The starting design is a nanobody directed against a MarR family transcriptional regulator from Sphingomonadales, represented here by what may be a single domain. Its CDR1 lies against a helical surface, while its CDR3 reaches from that surface to neighbouring loops. All structures and binding outcomes are computed, with no measured affinities behind them.

Target sequence: MTILDDVERFVSRLSPEPVCDDCIAEKLGLSVRQHANHKTRELAGSNGFERRKDPCSLCGGVTKLVIRRH

Starting nanobody sequence: QVQLVESGGGLVQPGGSLRLSCAASGSLFHIFDRGWYRQAPGKQRELVAHITSGGTTNYADSVKGRFTISRDNAKNTVYLQMNSLKPEDTAVYYCNEDPTIVTPDGRKELKPVSSWGQGTQVTVSS

This is the structural model for those sequences.
């Protein structure tokens, strides 16, 4: 399983809840070099994935760069 | 799709003990929070115990001090140790993958999968 596959599966399991890049990195144990934001940007715009600034459903942060799958 | 298999139920006398197991499949199941639920005949399914991926536990008031939830991430298995069992604990027990989310108003909610396993029957009777 690739890092992209793990991010996709994690976000999809929590659908439709928005989750921020930081929480994704923390939960999946991603290093700085694995760049959660690159993976979420790659997912966004297809297959129901959307990125924007919104509250994160995991940490509760009110203005986060989040991704969700509709 | 998440696959959850409950086991370890049985018939036990009041005051007895049982240990339930929940085997989960999939590459990310150790990342998610886990919970045990129970449903007695004619009643709604209720949360019994919950454990986060980080190991923080929460229990229904009716089982505090008697039940212990634990997890073994290497085996993708969640356990429920049930001690001092009472007839009121008689139910089918189900496990679930139920991460905690924070709603916009700041409240915490569990998000279990909608596809439940068959469960494991626990009967406490003399």
């Amino acid at each position: 399983m690739t890092i992209l596959d793990d991010v996709e599966r994690f976000v999809s399991r929590l659908s439709p809840e928005p989750v921020c890049d930081d929480c994704i990195a923390e939960k999946l144990g991603l290093s700085v070099r694995q760049h959660a934001n690159h993976k979420t940007r790659e997912l966004a715009g297809s297959n129901g994935f959307e990125r924007r600034k919104d509250p994160c459903s995991l940490c509760g942060g009110v203005t986060k760069l989040v991704i969700r799958r509709h | 799709q998440v696959q959850l298999v409950e086991s370890g139920g049985g018939l036990v006398q009041p005051g007895g003990s049982l240990r339930l197991s929940c085997a989960a499949s999939g590459s990310l199941f150790h990342i998610f929070d886990r919970g045990w639920y129970r449903q007695a005949p004619g009643k709604q399914r209720e949360l019994v115990a919950h454990i986060t991926s980080g190991g923080t536990t929460n229990y229904a008031d009716s089982v505090k001090g008697r039940f212990t939830i634990s997890r073994d991430n290497a085996k993708n298995t969640v356990y429920l140790q049930m001690n001092s069992l009472k007839p009121e604990d008689t139910a089918v027990y189900y496990c679930n993958e139920d991460p905690t989310i924070v709603t916009p108003d700041g409240r915490k909610e569990l998000k279990p999968v909608s596809s439940w396993g068959q469960g494991t029957q626990v009967t406490v009777s003399s």

Residues are numbered sequentially along each chain, not by an antibody scheme. In CDR1, L28, I31 and F32 surround target F10, while S27 hydrogen-bonds to target R9. In CDR3, E97 forms a salt bridge with target R13, and V102 makes a backbone hydrogen bond with target S57. All mutations are in the nanobody, and each design is built on and compared with the best so far, called the template.

The first design combines S53Y and K111I. S53, in CDR2, hydrogen-bonds to target K27, while K111, in CDR3, hydrogen-bonds to target R13 and S15 and rests against L14 and E17. Predicted binding is far weaker, and the design cannot be placed reliably on the target. Losing a positive charge near acidic E17 or adding bulk near K27 could each be responsible.

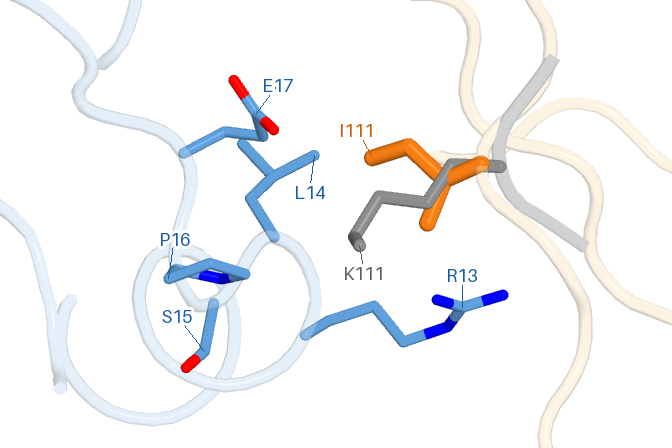
K111I beside target R13, L14, S15, P16 and E17, with the old side chain gray, the new one orange and target residues blue. Each close-up shows one of several predicted models, with close polar atoms joined by dashes; the text goes by what most predictions agree on, which may be fewer bonds.

I101N changes a CDR3 isoleucine that lies against target E17 and S57. The mutation is predicted to be strongly deleterious, and no dependable binding mode emerges. Although both target residues are polar, their carbon atoms probably favor a hydrophobic partner over an amide.

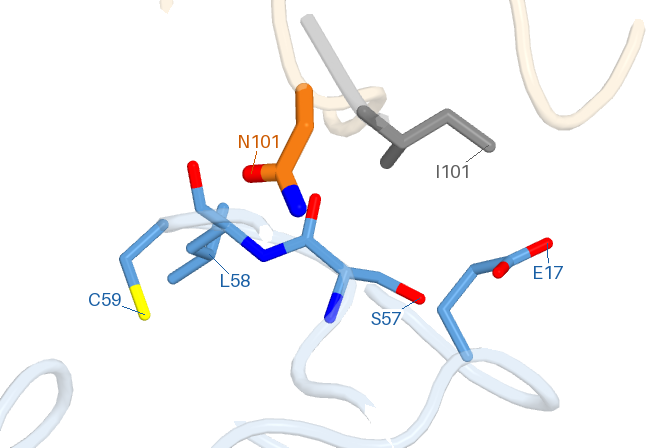
I101N laid onto the earlier design's pose, with target E17, S57, L58 and C59.

I31F and S53P alter the isoleucine touching target F10, K27 and L28 and the serine bonded to K27. Computed binding goes down. F31 keeps K27 and L28 but loses F10, P53 makes no lasting contact, and nanobody K111 loses some of its interactions. The ring may fit poorly, and proline has no hydroxyl to offer K27.

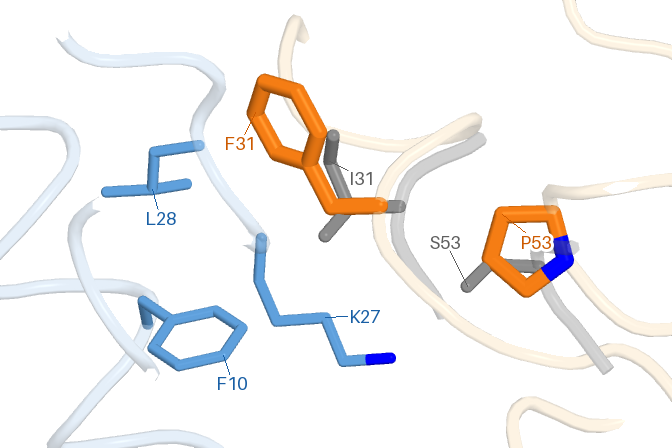
I31F and S53P with target F10, K27 and L28.

I31K and S53T revisit the same positions, facing the target's F10 and L28 patch and adjacent K27. This design is predicted to bind worse. K31 only grazes K27, T53 does not maintain the hydrogen bond, and nanobody P99 loses target R13 and L14. Lysine plausibly suits neither a hydrophobic patch nor a positive neighbour, though its effect is not isolated.

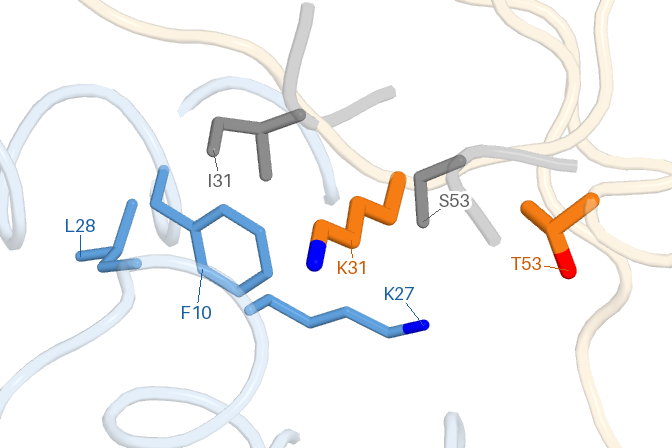
I31K and S53T with target F10, K27 and L28.

F32V shrinks the CDR1 residue that contacts target F10, R13 and L14. Computed binding falls sharply, and the arrangement of the complex becomes uncertain. Valine is also hydrophobic, so the likely deficit is the reach and broad surface of the ring.

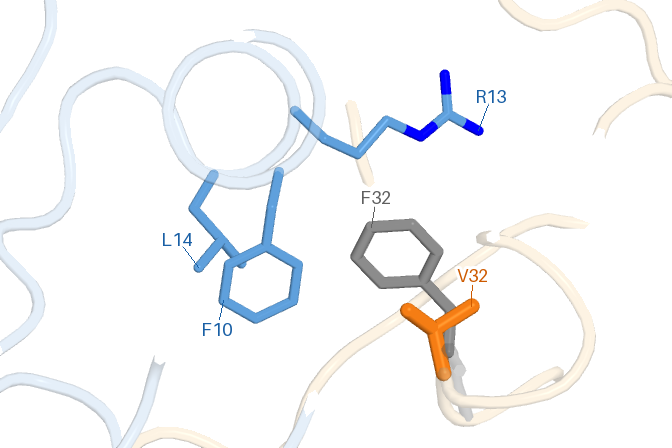
F32V with target F10, R13 and L14.

P99I replaces a CDR3 proline that rests on target R13 and L14. It is predicted to be beneficial, and the design becomes the template. I99 reaches target F10 and L58, probably helping by joining hydrophobic surfaces on the helix and the loop. Nanobody S114 gains a hydrogen bond to target R13, while S53 loses its bond to K27 and E97 loses some contact with R13 but keeps its salt bridge.

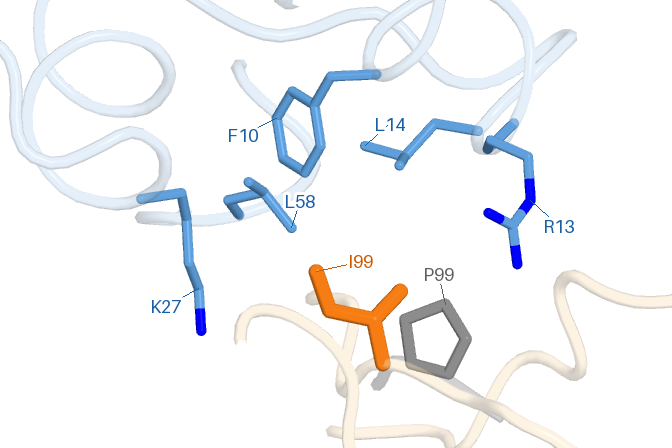
P99I with target F10, R13, L14, K27 and L58.

S27D and V102S change the serine near target R9 and the valine that bonds to target S57 and touches G60. Predicted binding is weaker. D27 forms salt bridges with R9 and R13, and S102 keeps the backbone bond, but the G60 contact disappears, as does that between nanobody L28 and target D6. Exposed salt bridges may be too little compensation for lost packing.

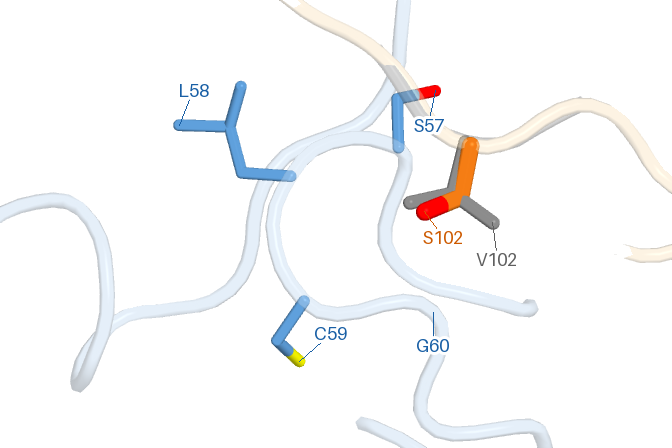
V102S with target S57, L58, C59 and G60.

I31V and S114H affect an isoleucine now touching target K27 and L28 and the CDR3 serine bonded to target R13. The pair is predicted to be neutral, so the template stands. V31 adds contact with target F10, whereas H114 has no persistent partner. A gain and a loss may cancel, or both may be minor.

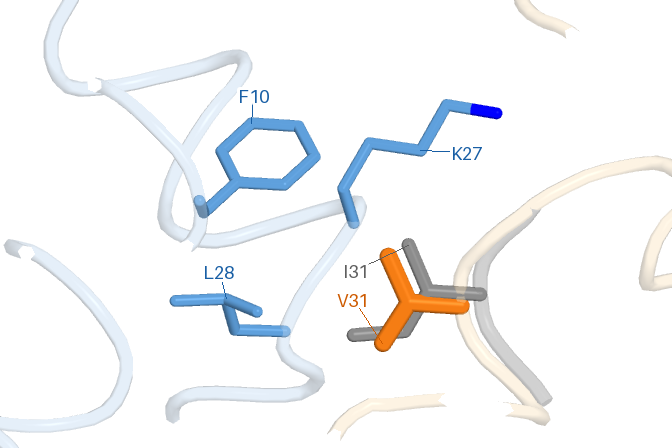
I31V with target F10, K27 and L28.

F32Y and K111S change the ring against target F10 and R13 and the lysine against target L14 and E17. The design is predicted to bind more weakly. Y32 retains the ring's contacts, but S111 falls out of contact, and nanobody L28 and I31 lose part of their packing. Serine probably lacks the length and charge for this site, although the tyrosine hydroxyl could also disturb CDR1.

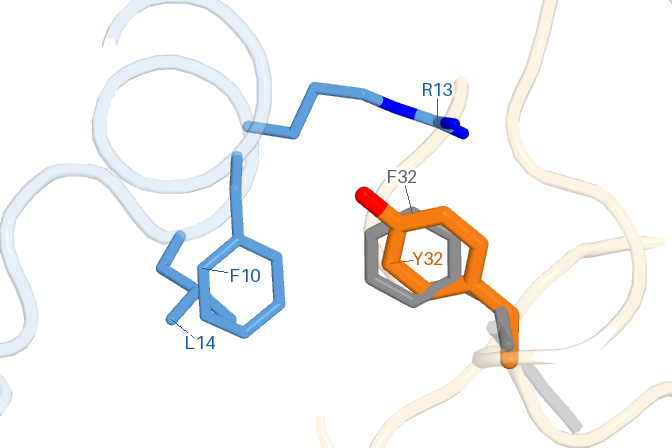
F32Y with target F10, R13 and L14.

E97D shortens the acid paired with target R13. Computed binding is essentially unchanged, and the template is kept. D97 preserves the salt bridge, although nanobody I31 loses target L28. In this setting, charge appears to matter more than length.

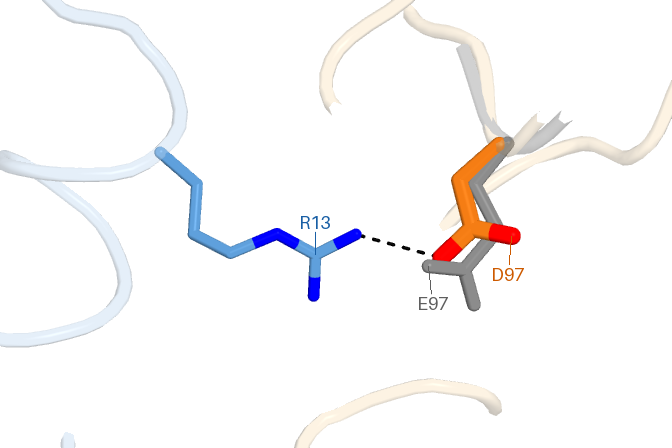
E97D with target R13.

L28Y and V102F enlarge the leucine on target D6, R9 and F10 and the valine beside target S57 and G60. Predicted binding stays about level, and neither mutation is retained. Y28 merely brushes R9, while F102 keeps the backbone bond and spreads over target L58, C59 and G60. Better coverage of the loop may offset poorer coverage of the helix.

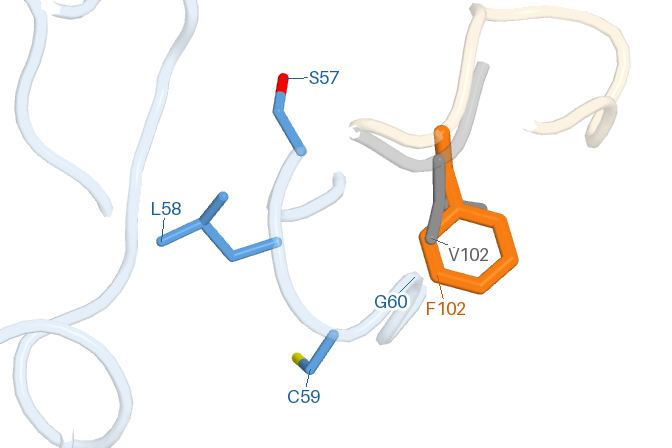
V102F with target S57, L58, C59 and G60.

T100L and E109Y lie in CDR3, where T100 lightly touches target S57 and L58 and E109 has no stable partner. The design is predicted to bind better and becomes the template. L100 remains marginal and Y109 only skims target E17, but nanobody V102 gains target L58 and C59, and P104 gains target P55. S114 loses its bond to target R13. The benefit may be indirect, through better seating of CDR3 or removal of a negative charge near E17.

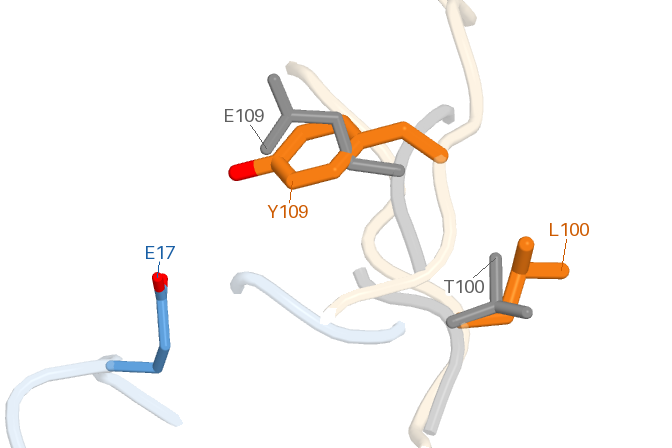
T100L and E109Y with target E17.

E97D returns alongside S114W, altering the glutamate that pairs with and lies against target R13 and a serine that scarcely reaches it. Computed binding goes down. W114 settles against R13 and nanobody Y109 bonds to target E17, but D97 loses the salt bridge, and nanobody V2 and S27 also lose R13. Since E97D alone was tolerated on the earlier template, tryptophan may be displacing the arginine's other partners.

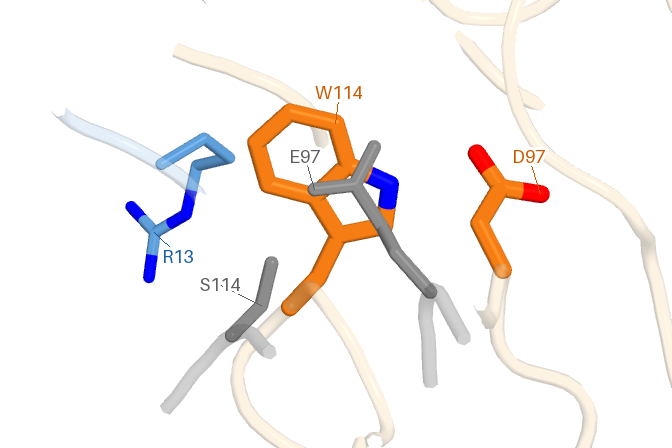
S114W and E97D with target R13.

Y109D replaces the tyrosine at the edge of target E17. It is predicted to be deleterious. D109 makes no sustained contact, and nanobody V102 loses target L58 and C59, while hydrogen bonds around target R13 rearrange. Both acids seen at position 109 occur in lower-ranked designs than tyrosine, consistent with repulsion from E17 or a useful role for the ring.

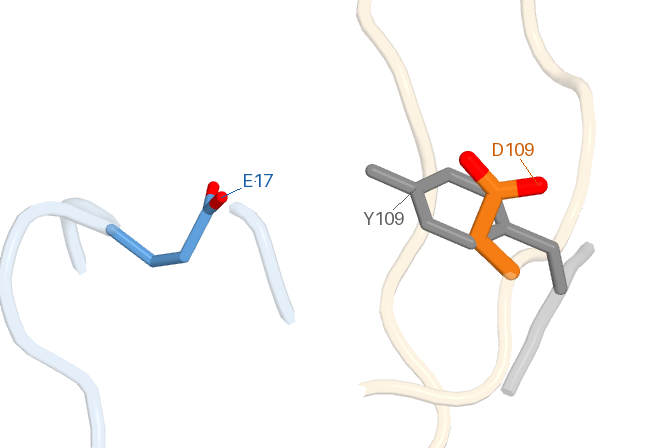
Y109D with target E17.

L28R and I101S replace the leucine on target R9 and F10 and the isoleucine on target E17 and S57. Predicted binding is weaker. R28 disengages, S101 touches target S57 and L58 only faintly, and nanobody V102 and P104 lose loop contacts, despite some gains elsewhere. Arginine may be repelled by R9, and serine, like asparagine, probably offers too little nonpolar surface at 101.

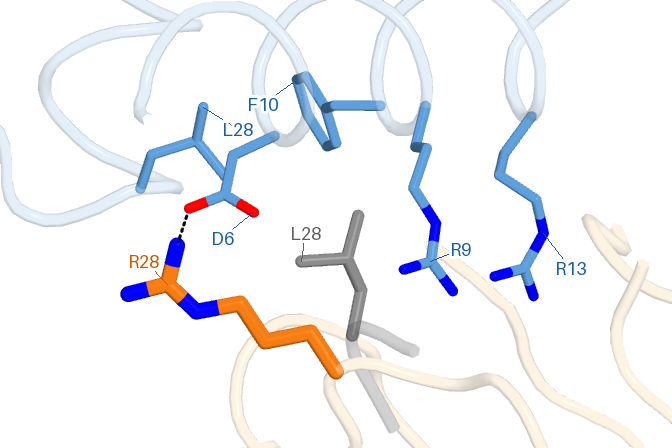
L28R with target D6, R9, F10, R13 and L28.

I31V is next paired with S114A, trimming the isoleucine on target F10, K27 and L28 and the serine marginally touching target R13. The design is predicted to bind more tightly and becomes the template. V31 keeps the same partners, and A114 has no regular contact, so the contacts do not explain the gain. Given the results with histidine and tryptophan, a small residue at 114 may leave useful room around R13, but neither mutation is tested alone.

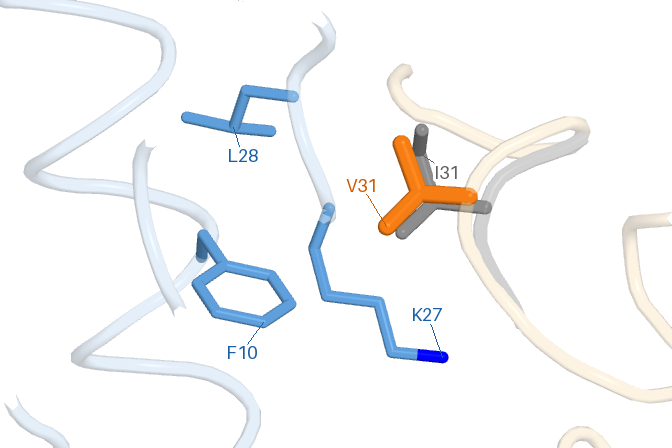
I31V with target F10, K27 and L28.

D98M changes a CDR3 aspartate with no consistent target contact. It is predicted to be neutral and is not carried forward. M98 likewise stays off the target, which probably explains the tolerance.

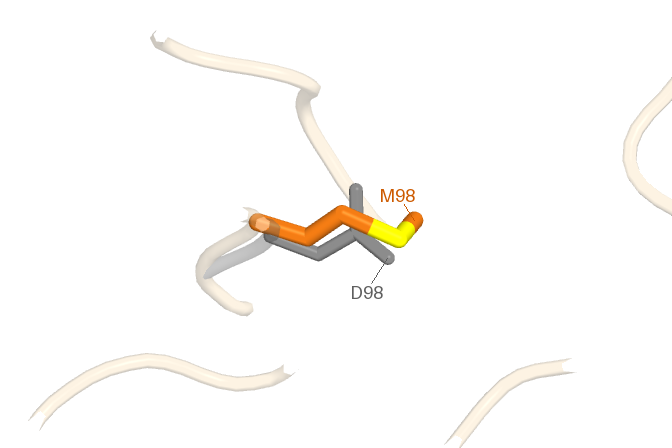
D98M, with no target residue close enough to be drawn.

S27Y and I101T alter the serine now linked to target R13 by a backbone hydrogen bond and the isoleucine on target E17 and S57. The design is predicted to bind worse. Y27 keeps the bond and adds contact with target R9, but T101 loses E17, and nanobody V102 and P104 lose target L58 and P55. The resemblance to the I101S design suggests that a polar residue at 101 loosens CDR3.

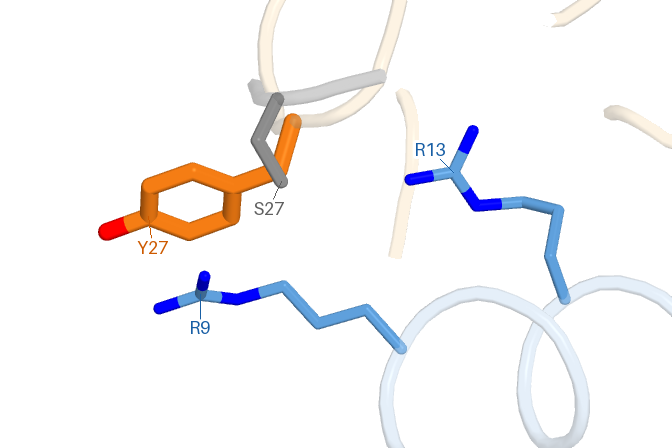
S27Y with target R9 and R13.

The best design overall carries I31V, P99I, T100L, E109Y and S114A. It is predicted to bind far better than the starting nanobody, with a confidently modelled interface.

Final nanobody sequence: QVQLVESGGGLVQPGGSLRLSCAASGSLFHVFDRGWYRQAPGKQRELVAHITSGGTTNYADSVKGRFTISRDNAKNTVYLQMNSLKPEDTAVYYCNEDILIVTPDGRKYLKPVASWGQGTQVTVSS

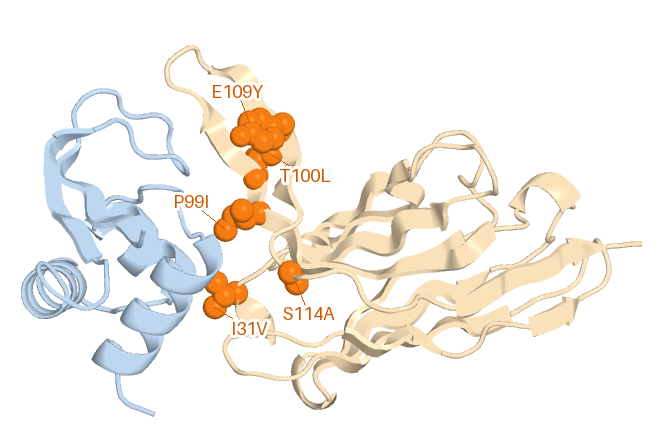
The whole final complex, with the target pale blue, the nanobody pale orange and side chains that differ from the start as orange spheres.

The predictions favor a binder that covers target F10 with hydrophobic side chains: leucine at 28, valine or isoleucine at 31, phenylalanine at 32, and isoleucine at 99, which also reaches target L14 and L58. Along the target loop from P55 to G60, they favor isoleucine at 101, a nonpolar residue at 102 with its backbone bonded to S57, and a CDR3 seated so that P104 meets P55. Complementary charges flank this packing, with an acid at 97 for target R13 and lysine at 111 for target E17. Leucine at 100, tyrosine at 109 and alanine at 114 accompany the predicted gains.

The clearest changes to avoid are shrinking F32, making 101 polar and placing an acid at 109. Evidence from paired mutations also argues against positive charges at 28 or 31, replacing K111, and bulk at 114. Added salt bridges or hydrogen bonds do not improve computed binding in the designs where they come at the expense of hydrophobic packing.